Shaping a nanobody against a Rotaria ADP-ribosyltransferase

The surface this nanobody covers is a patchwork of loops, helices and strands, with nonpolar side chains, lysines and exposed backbone. It belongs to an NAD(P)(+)--arginine ADP-ribosyltransferase from Rotaria sp. Silwood1, and the binder meets it with its CDR2 and CDR3 loops. All structures and outcomes here come from a model, not from experiments.

The target, possibly one domain of the protein: MSSKVNPRLASAPIGQEPLQFLKAIKGYEKEPIVSLEQVCEPLHGILDELNENIQIAKMNCTRPSDGLTQDESAAIHIYTMEWDESESSLYAKLNRILRAPERRLLKPWFRYLKLFLTALYKLPSVDCQLWRGVKEDLSHLYPKGEFRIWWSFSSCTTALDVLQRPNFIGKSGTRTLFSIEGSKCGKNISRHSYYQHEDEILLLPGTYLQAQRN

The starting nanobody: QVQLVESGGGSVQAGGSLRLSCAASGSTLSNYLMAWFRQAPGKGREGVAVIGRLAFYDDAVKGRFTISQDNAKNTLYLQMNSLKPEDTAMYYCAAADKGVGVFAWEDPLVYKYWGQGTQVTVSS

Folding the sequences together gives this model.
Amino acid sequence: MSSKVNPRLASAPIGQEPLQFLKAIKGYEKEPIVSLEQVCEPLHGILDELNENIQIAKMNCTRPSDGLTQDESAAIHIYTMEWDESESSLYAKLNRILRAPERRLLKPWFRYLKLFLTALYKLPSVDCQLWRGVKEDLSHLYPKGEFRIWWSFSSCTTALDVLQRPNFIGKSGTRTLFSIEGSKCGKNISRHSYYQHEDEILLLPGTYLQAQRN
Amino acid sequence: QVQLVESGGGSVQAGGSLRLSCAASGSTLSNYLMAWFRQAPGKGREGVAVIGRLAFYDDAVKGRFTISQDNAKNTLYLQMNSLKPEDTAMYYCAAADKGVGVFAWEDPLVYKYWGQGTQVTVSS
């Protein structure tokens, strides 16, 4: 039986974040808030098995918390789901495009982004110490005192022990562990995530980071 | 809960300058992502500038407008130089949670607190 590991916490490609400043995206804010099925219509040429995964997400979100509608909760849920190949998953494709300077590639995602961001804005912001880890040495990209912007959505956790499990980053081998501190710096999506046991906190695109140490 | 009050609007000839102020009370500006929006008659609100750790500007005002923040006075500023008739609008100060990032800073829905606005009129 496969033990599905939340790859956004353990192996997501934050090392691929560009150093250049990217343009903000205009136009998505004008899209109507409609059903998950409708917002995903432009994505069928981009994502495999989308109808099946939409149905799974909606079935798992029939009575959502936090004042979200079923479609809003399911938009978060489907973001967290894993396709057969990790690189084929919605989160992986969306985040790759978010890191790209060619912002017009996001246009098919505008309806989904409107629904997804609306759902996220309804969630309370988190004032806590967050952890993120990757199985790479990224220390050369984060010199002390320099700012970096994470242009894609980034998954963090409040629970360091989650990251130290062997099926995440463990306690040995090449790795980088981020300790992220800030006021109201992320959104707790754990009640809407496919991976409910990881205290997943989502940092929204355009989050500033300044390396304080390590 | 933060309350925002804009001032400094008025009438000015094209090519002139104005400085808008947004006084905050009830909370410190350093807790928020702060922005200026504007709304011309019959149009929607559009983002003008945002400041967090860095400042970003709408293309139409880049190079002419400067957003700044004085944390000691708990006041946000917009210095507007080389004003054009197209800059005529009601100008609003807005605040959002810092964690929303700058990706969608131009989306009014991300801002929880708004001032009442100050009118800027630029005559030819």

Numbering runs sequentially along each chain rather than by an antibody scheme. Each variant makes one change to the running best.

What does G101N do in the binder's CDR3? It gives a poorer predicted binder. The glycine only grazes target P205, G206 and T207, and with asparagine the model cannot place the binder reliably. The loop may need glycine's small size or flexibility here.

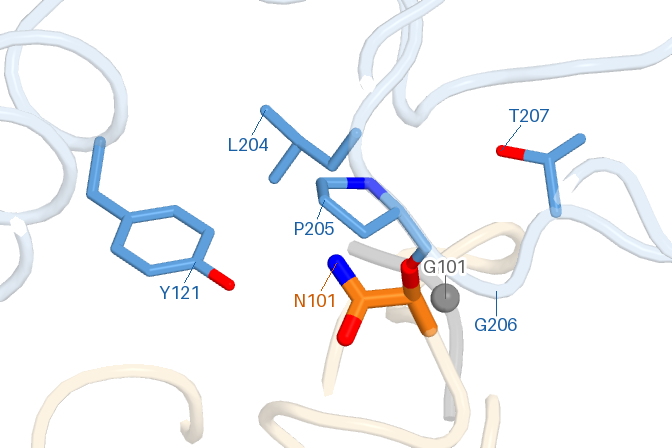
G101N near target P205, G206 and T207, with the old side chain gray, the new one orange and target residues blue. Only one of the repeated predictions is pictured each time, with dashes for its possible hydrogen bonds; some don't hold up in repeat predictions, and the text doesn't count them.

How does G99M fare in the same loop? It is predicted to be harmful. G99 makes a backbone-to-backbone hydrogen bond with target K184, and a side chain might crowd that close approach. The methionine variant has no dependable pose to inspect.

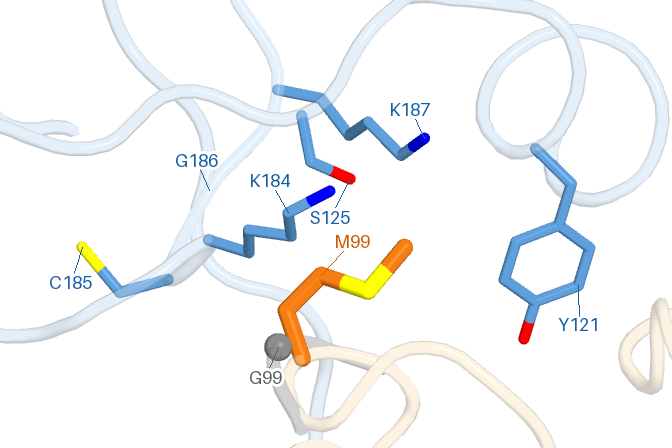
G99M near target K184 and C185.

And a charged side chain there, G99R? This variant is also less likely to bind, by the model, and its placement is again uncertain. Since nonpolar and charged replacements both lose ground, size or backbone shape probably matters more than polarity.

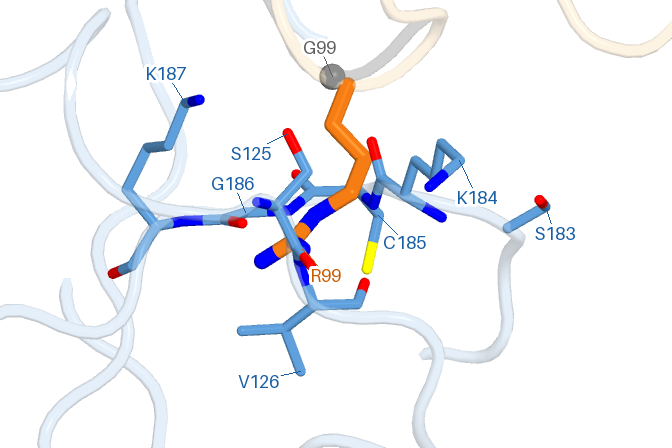
G99R laid onto the earlier design's pose, near target S125 and K184.

What comes of V110P, later in CDR3? The result is a far better predicted binder and becomes the running best. Like valine, proline rests against target Y121. The gains lie elsewhere: binder L109 settles against target T118 and Y121, and binder F103 adds a backbone hydrogen bond with target I25. Proline restricts the backbone, so it may hold the loop in a shape that fits.

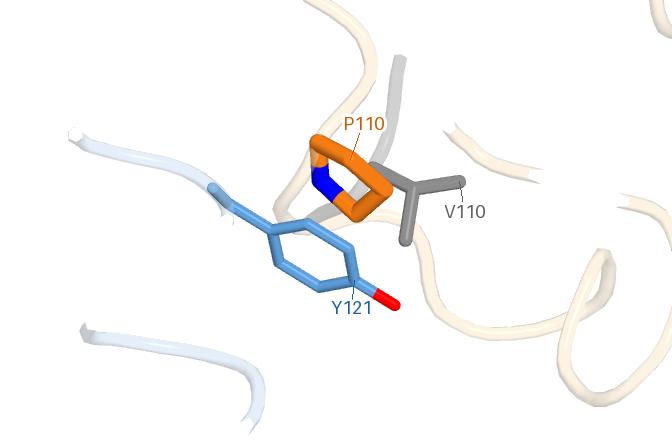
V110P beside target Y121.

Does G52V in CDR2 make a difference? The predicted binding hardly moves, and the change is not kept. Glycine has no lasting contact, whereas valine reaches target Y208. Meanwhile binder E106 loses its salt bridge with target K26, so gain and loss may cancel.

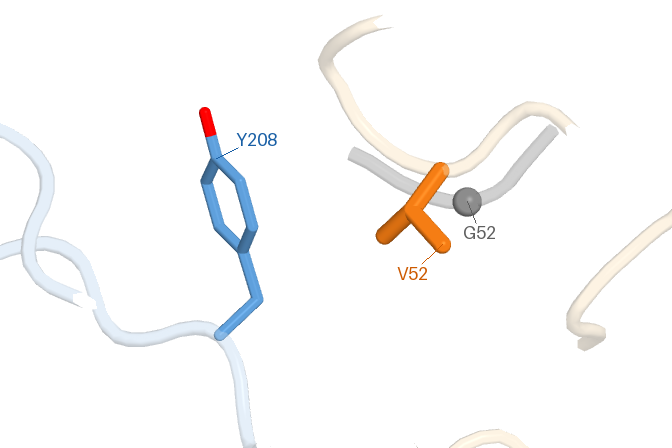
G52V beside target Y208.

What happens with a larger ring in CDR3, F103W? It is predicted to destabilize the complex. Binder F103 lies against target I25, L98, R103, L106 and P205, and bonds backbone to backbone with I25 and P205. Tryptophan trades target R103 and L106 for L113, L117 and W151. Its side chain hydrogen bonds to the P205 backbone, but the backbone-to-backbone bond there is lost, perhaps because the bulk displaces the loop.

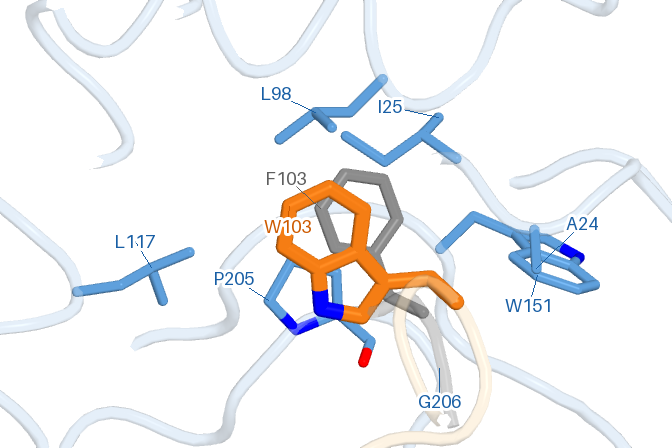
F103W among target I25, L98, L117, W151 and P205.

And a small polar residue instead, F103T? This variant is expected to be a stronger binder and takes over as the running best. Threonine gives up target L98, R103 and L106 but keeps both backbone bonds, and its hydroxyl hydrogen bonds to the backbone of target P205 and G206. Binder A104 also comes against target I25. Satisfying exposed backbone seems worth more here than filling space.

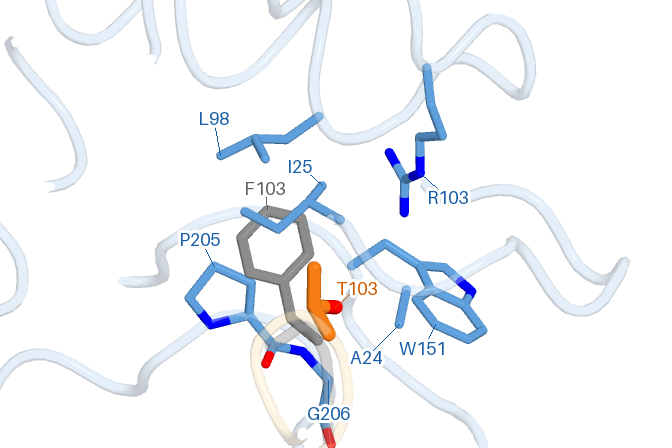
F103T near target I25, P205 and G206.

How about an aromatic ring earlier in CDR3, G99F? It is predicted to be very harmful. The model again settles on no convincing arrangement, which fits the idea that glycine's backbone bond with target K184 leaves little room for a side chain.

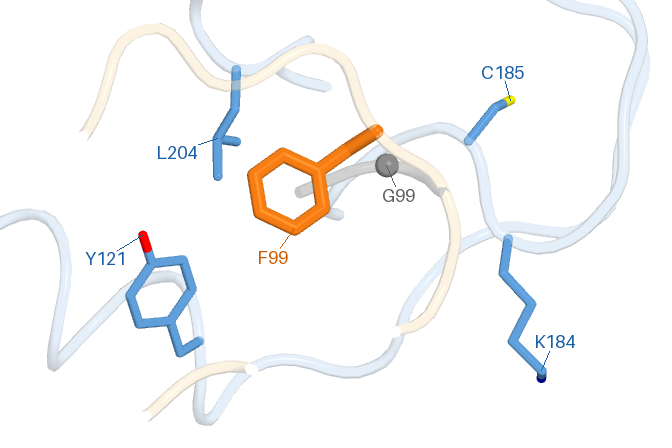
G99F laid onto the earlier design's pose, near target Y121, K184 and L204.

What does a negative charge do in T103D? It makes a far poorer predicted binder. Aspartate forms a salt bridge with target R103 and keeps its hold on I25, but threonine's hydrogen bonds to P205 and G206 vanish. A carboxylate cannot donate hydrogen bonds as a hydroxyl does, and is costly to bury, which may explain the loss. A new salt bridge from binder D107 to target K114 does not compensate.

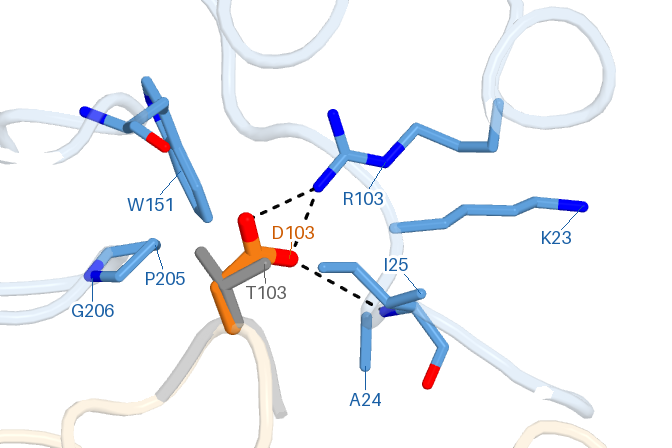
T103D near target I25, R103, W151 and P205.

Does removing a charge from CDR2 with R53L matter? It is predicted to be harmless but no gain, so arginine stays. Both side chains lean on target F147 and Y208, suggesting that arginine touches these rings without needing its charge.

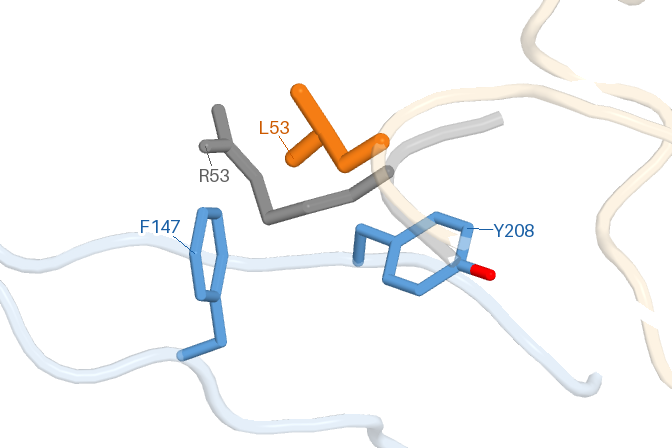
R53L beside target F147 and Y208.

What about the conservative K112R in CDR3? The variant is about as likely to bind, by the model, and is set aside. Neither residue keeps a steady contact with the target. The salt bridge between binder D107 and target K114 appears again, without evident benefit.

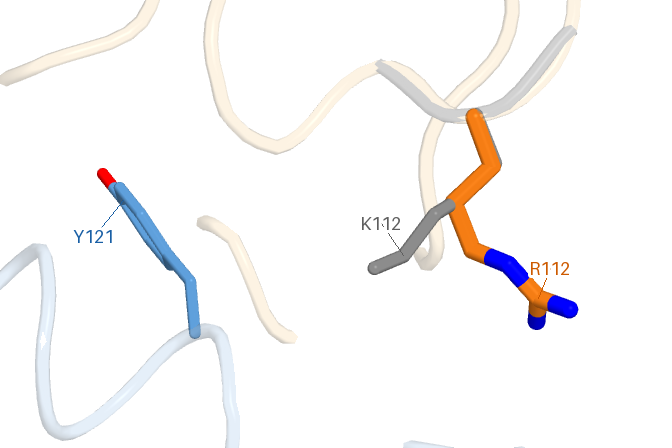
K112R with target Y121.

What follows from P110I? The variant is expected to be a much weaker binder. Isoleucine still touches target Y121, but binder L109 loses that ring and binder D97 no longer rests against target K184. Valine, isoleucine and proline all reach Y121, so proline's advantage probably lies in shaping the loop.

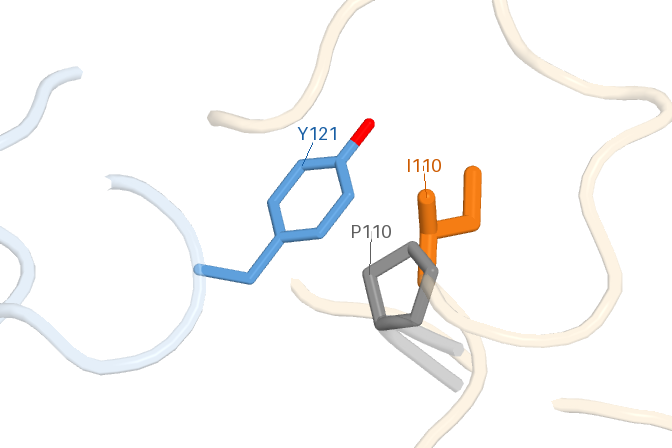
P110I beside target Y121.

How does the polar change V102N play out in CDR3? It is predicted to destabilize the complex greatly. Valine fits against target G206 and Y208 and bonds backbone to backbone with G206, while asparagine keeps only the Y208 contact. Binder T103 also loses hydrogen bonds to target P205 and G206, and binder L54 loses one to Y208. The nonpolar, branched valine appears to seat this whole network.

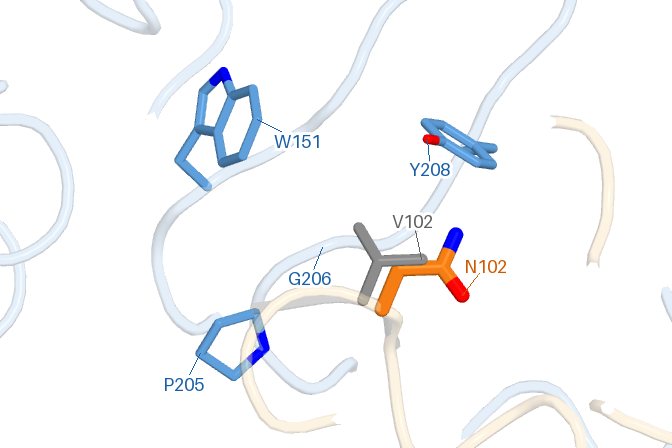
V102N near target W151, P205, G206 and Y208.

And a nonpolar side chain in K112I? It is predicted to be neutral and is not carried forward. Isoleucine stays clear of the target, as lysine does. Binder F56 gains a contact with target F21, to no apparent effect.

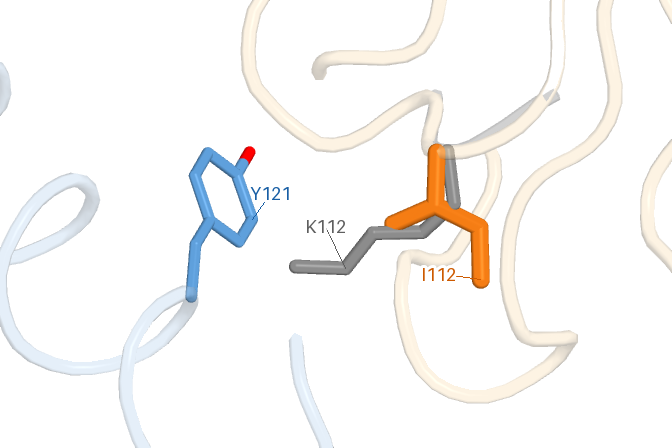
K112I with target Y121.

What does exchanging an acid for a ring in CDR3, E106Y, bring? It yields a better predicted binder, which becomes the running best. Glutamate lies against target K26 and forms a salt bridge with it. Tyrosine gives up the bridge but covers both K26 and A24, and that broader contact may be the benefit. Elsewhere, binder A104 leaves target I25 and binder D107 pairs with target K114, though that pairing has not brought a gain in earlier variants.

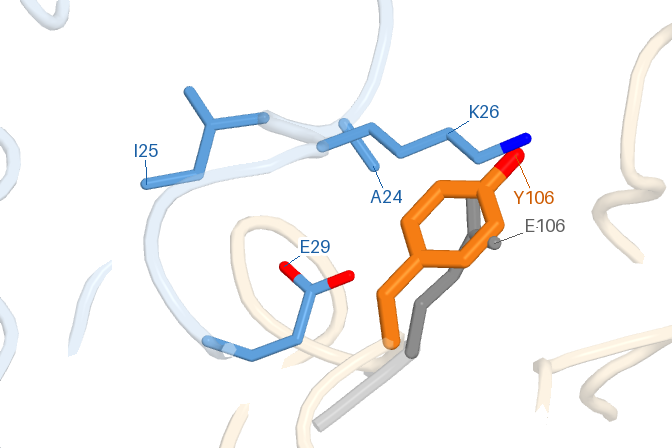
E106Y beside target A24 and K26.

Where does Y106Q lead? This variant is less likely to bind, by the model. Glutamine touches target K26 but not A24, and the bridge from binder D107 to target K114 goes, although binder A104 regains target I25. Glutamine seems to offer neither tyrosine's reach nor glutamate's charge.

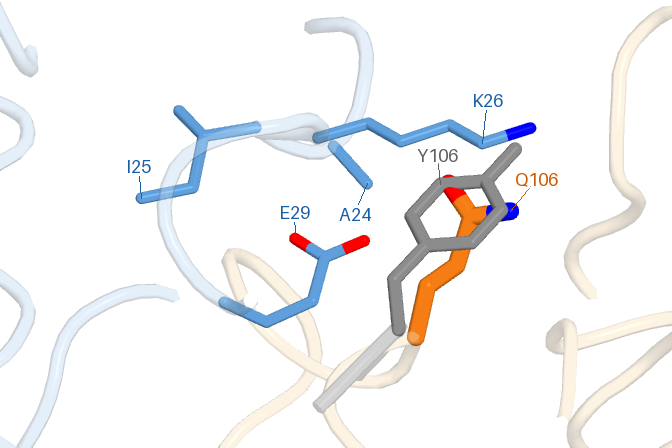
Y106Q beside target A24 and K26.

What if only the hydroxyl goes, as in Y106F? The change is predicted to be severely harmful. Phenylalanine keeps target K26 but loses A24. Farther off, binder T103 loses hydrogen bonds to target P205 and G206, and binder L54 its bond to Y208. A ring alone is apparently not enough, but tyrosine's hydroxyl shows no hydrogen bond to the target, so the contacts do not explain why it matters so much.

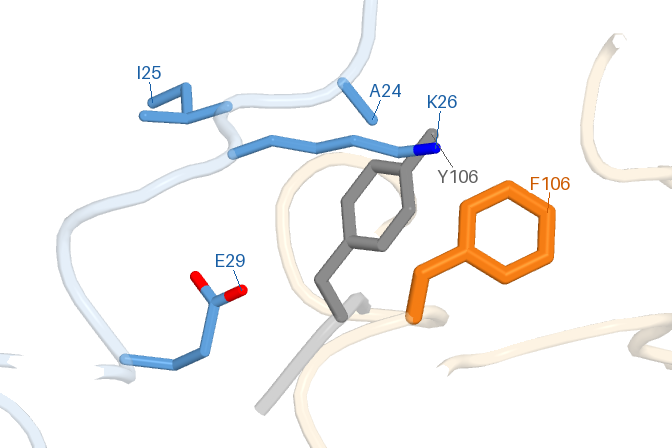
Y106F beside target A24 and K26.

What does removing a CDR2 side chain with R53G do? Predicted binding stays about level, and the running best stands. Glycine leaves target F147 and only brushes Y208, and binder D107 loses its hydrogen bond to target Y28. As with leucine, the result suggests that arginine contributes little.

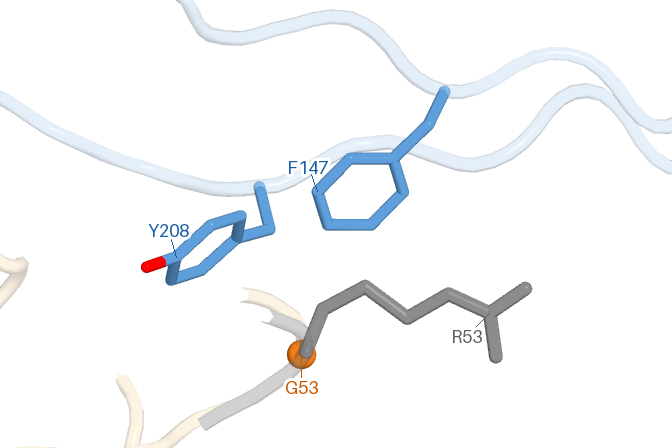
R53G near target F147 and Y208.

The overall best carries V110P, F103T and E106Y. It is a far better predicted binder than the start, and the model is confident of its interface.

Its sequence: QVQLVESGGGSVQAGGSLRLSCAASGSTLSNYLMAWFRQAPGKGREGVAVIGRLAFYDDAVKGRFTISQDNAKNTLYLQMNSLKPEDTAMYYCAAADKGVGVTAWYDPLPYKYWGQGTQVTVSS

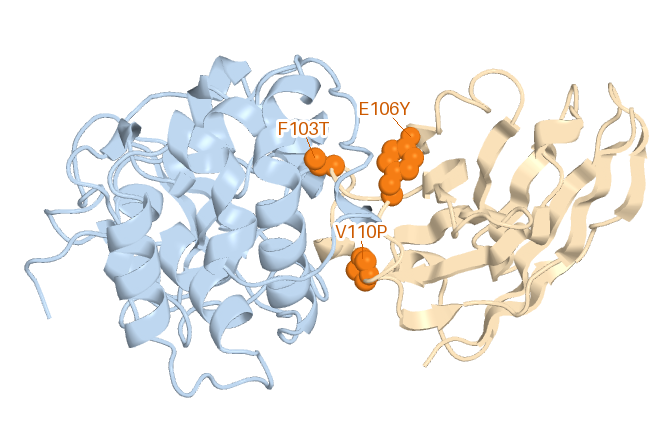
The whole final complex, with the target pale blue, the binder pale orange and the side chains that differ from the start as orange spheres.

The predictions favor a CDR3 that lies close along the target's backbone. Binder V102 and T103 form the core: a branched nonpolar side chain against target W151, G206 and Y208, then a small hydroxyl-bearing residue bonded to the backbone of P205 and G206, with its own backbone also tied to I25. They favor glycine at binder 99 and 101, tyrosine at 106 over target A24 and K26, and proline at 110, which with L109 covers target Y121. Binder D58, D59 and D107 pair with target K26, K23 and K114, and binder L54 meets F21 and Y208, though none of these binder residues is varied. Binder positions 52, 53 and 112 tolerate the changes tried. The predictions argue against side chains at binder 99, asparagine at 101 or 102, tryptophan or aspartate at 103, glutamine or phenylalanine at 106, and valine or isoleucine at 110. A new contact or salt bridge tends not to pay when it costs the backbone hydrogen bonds to target P205 and G206.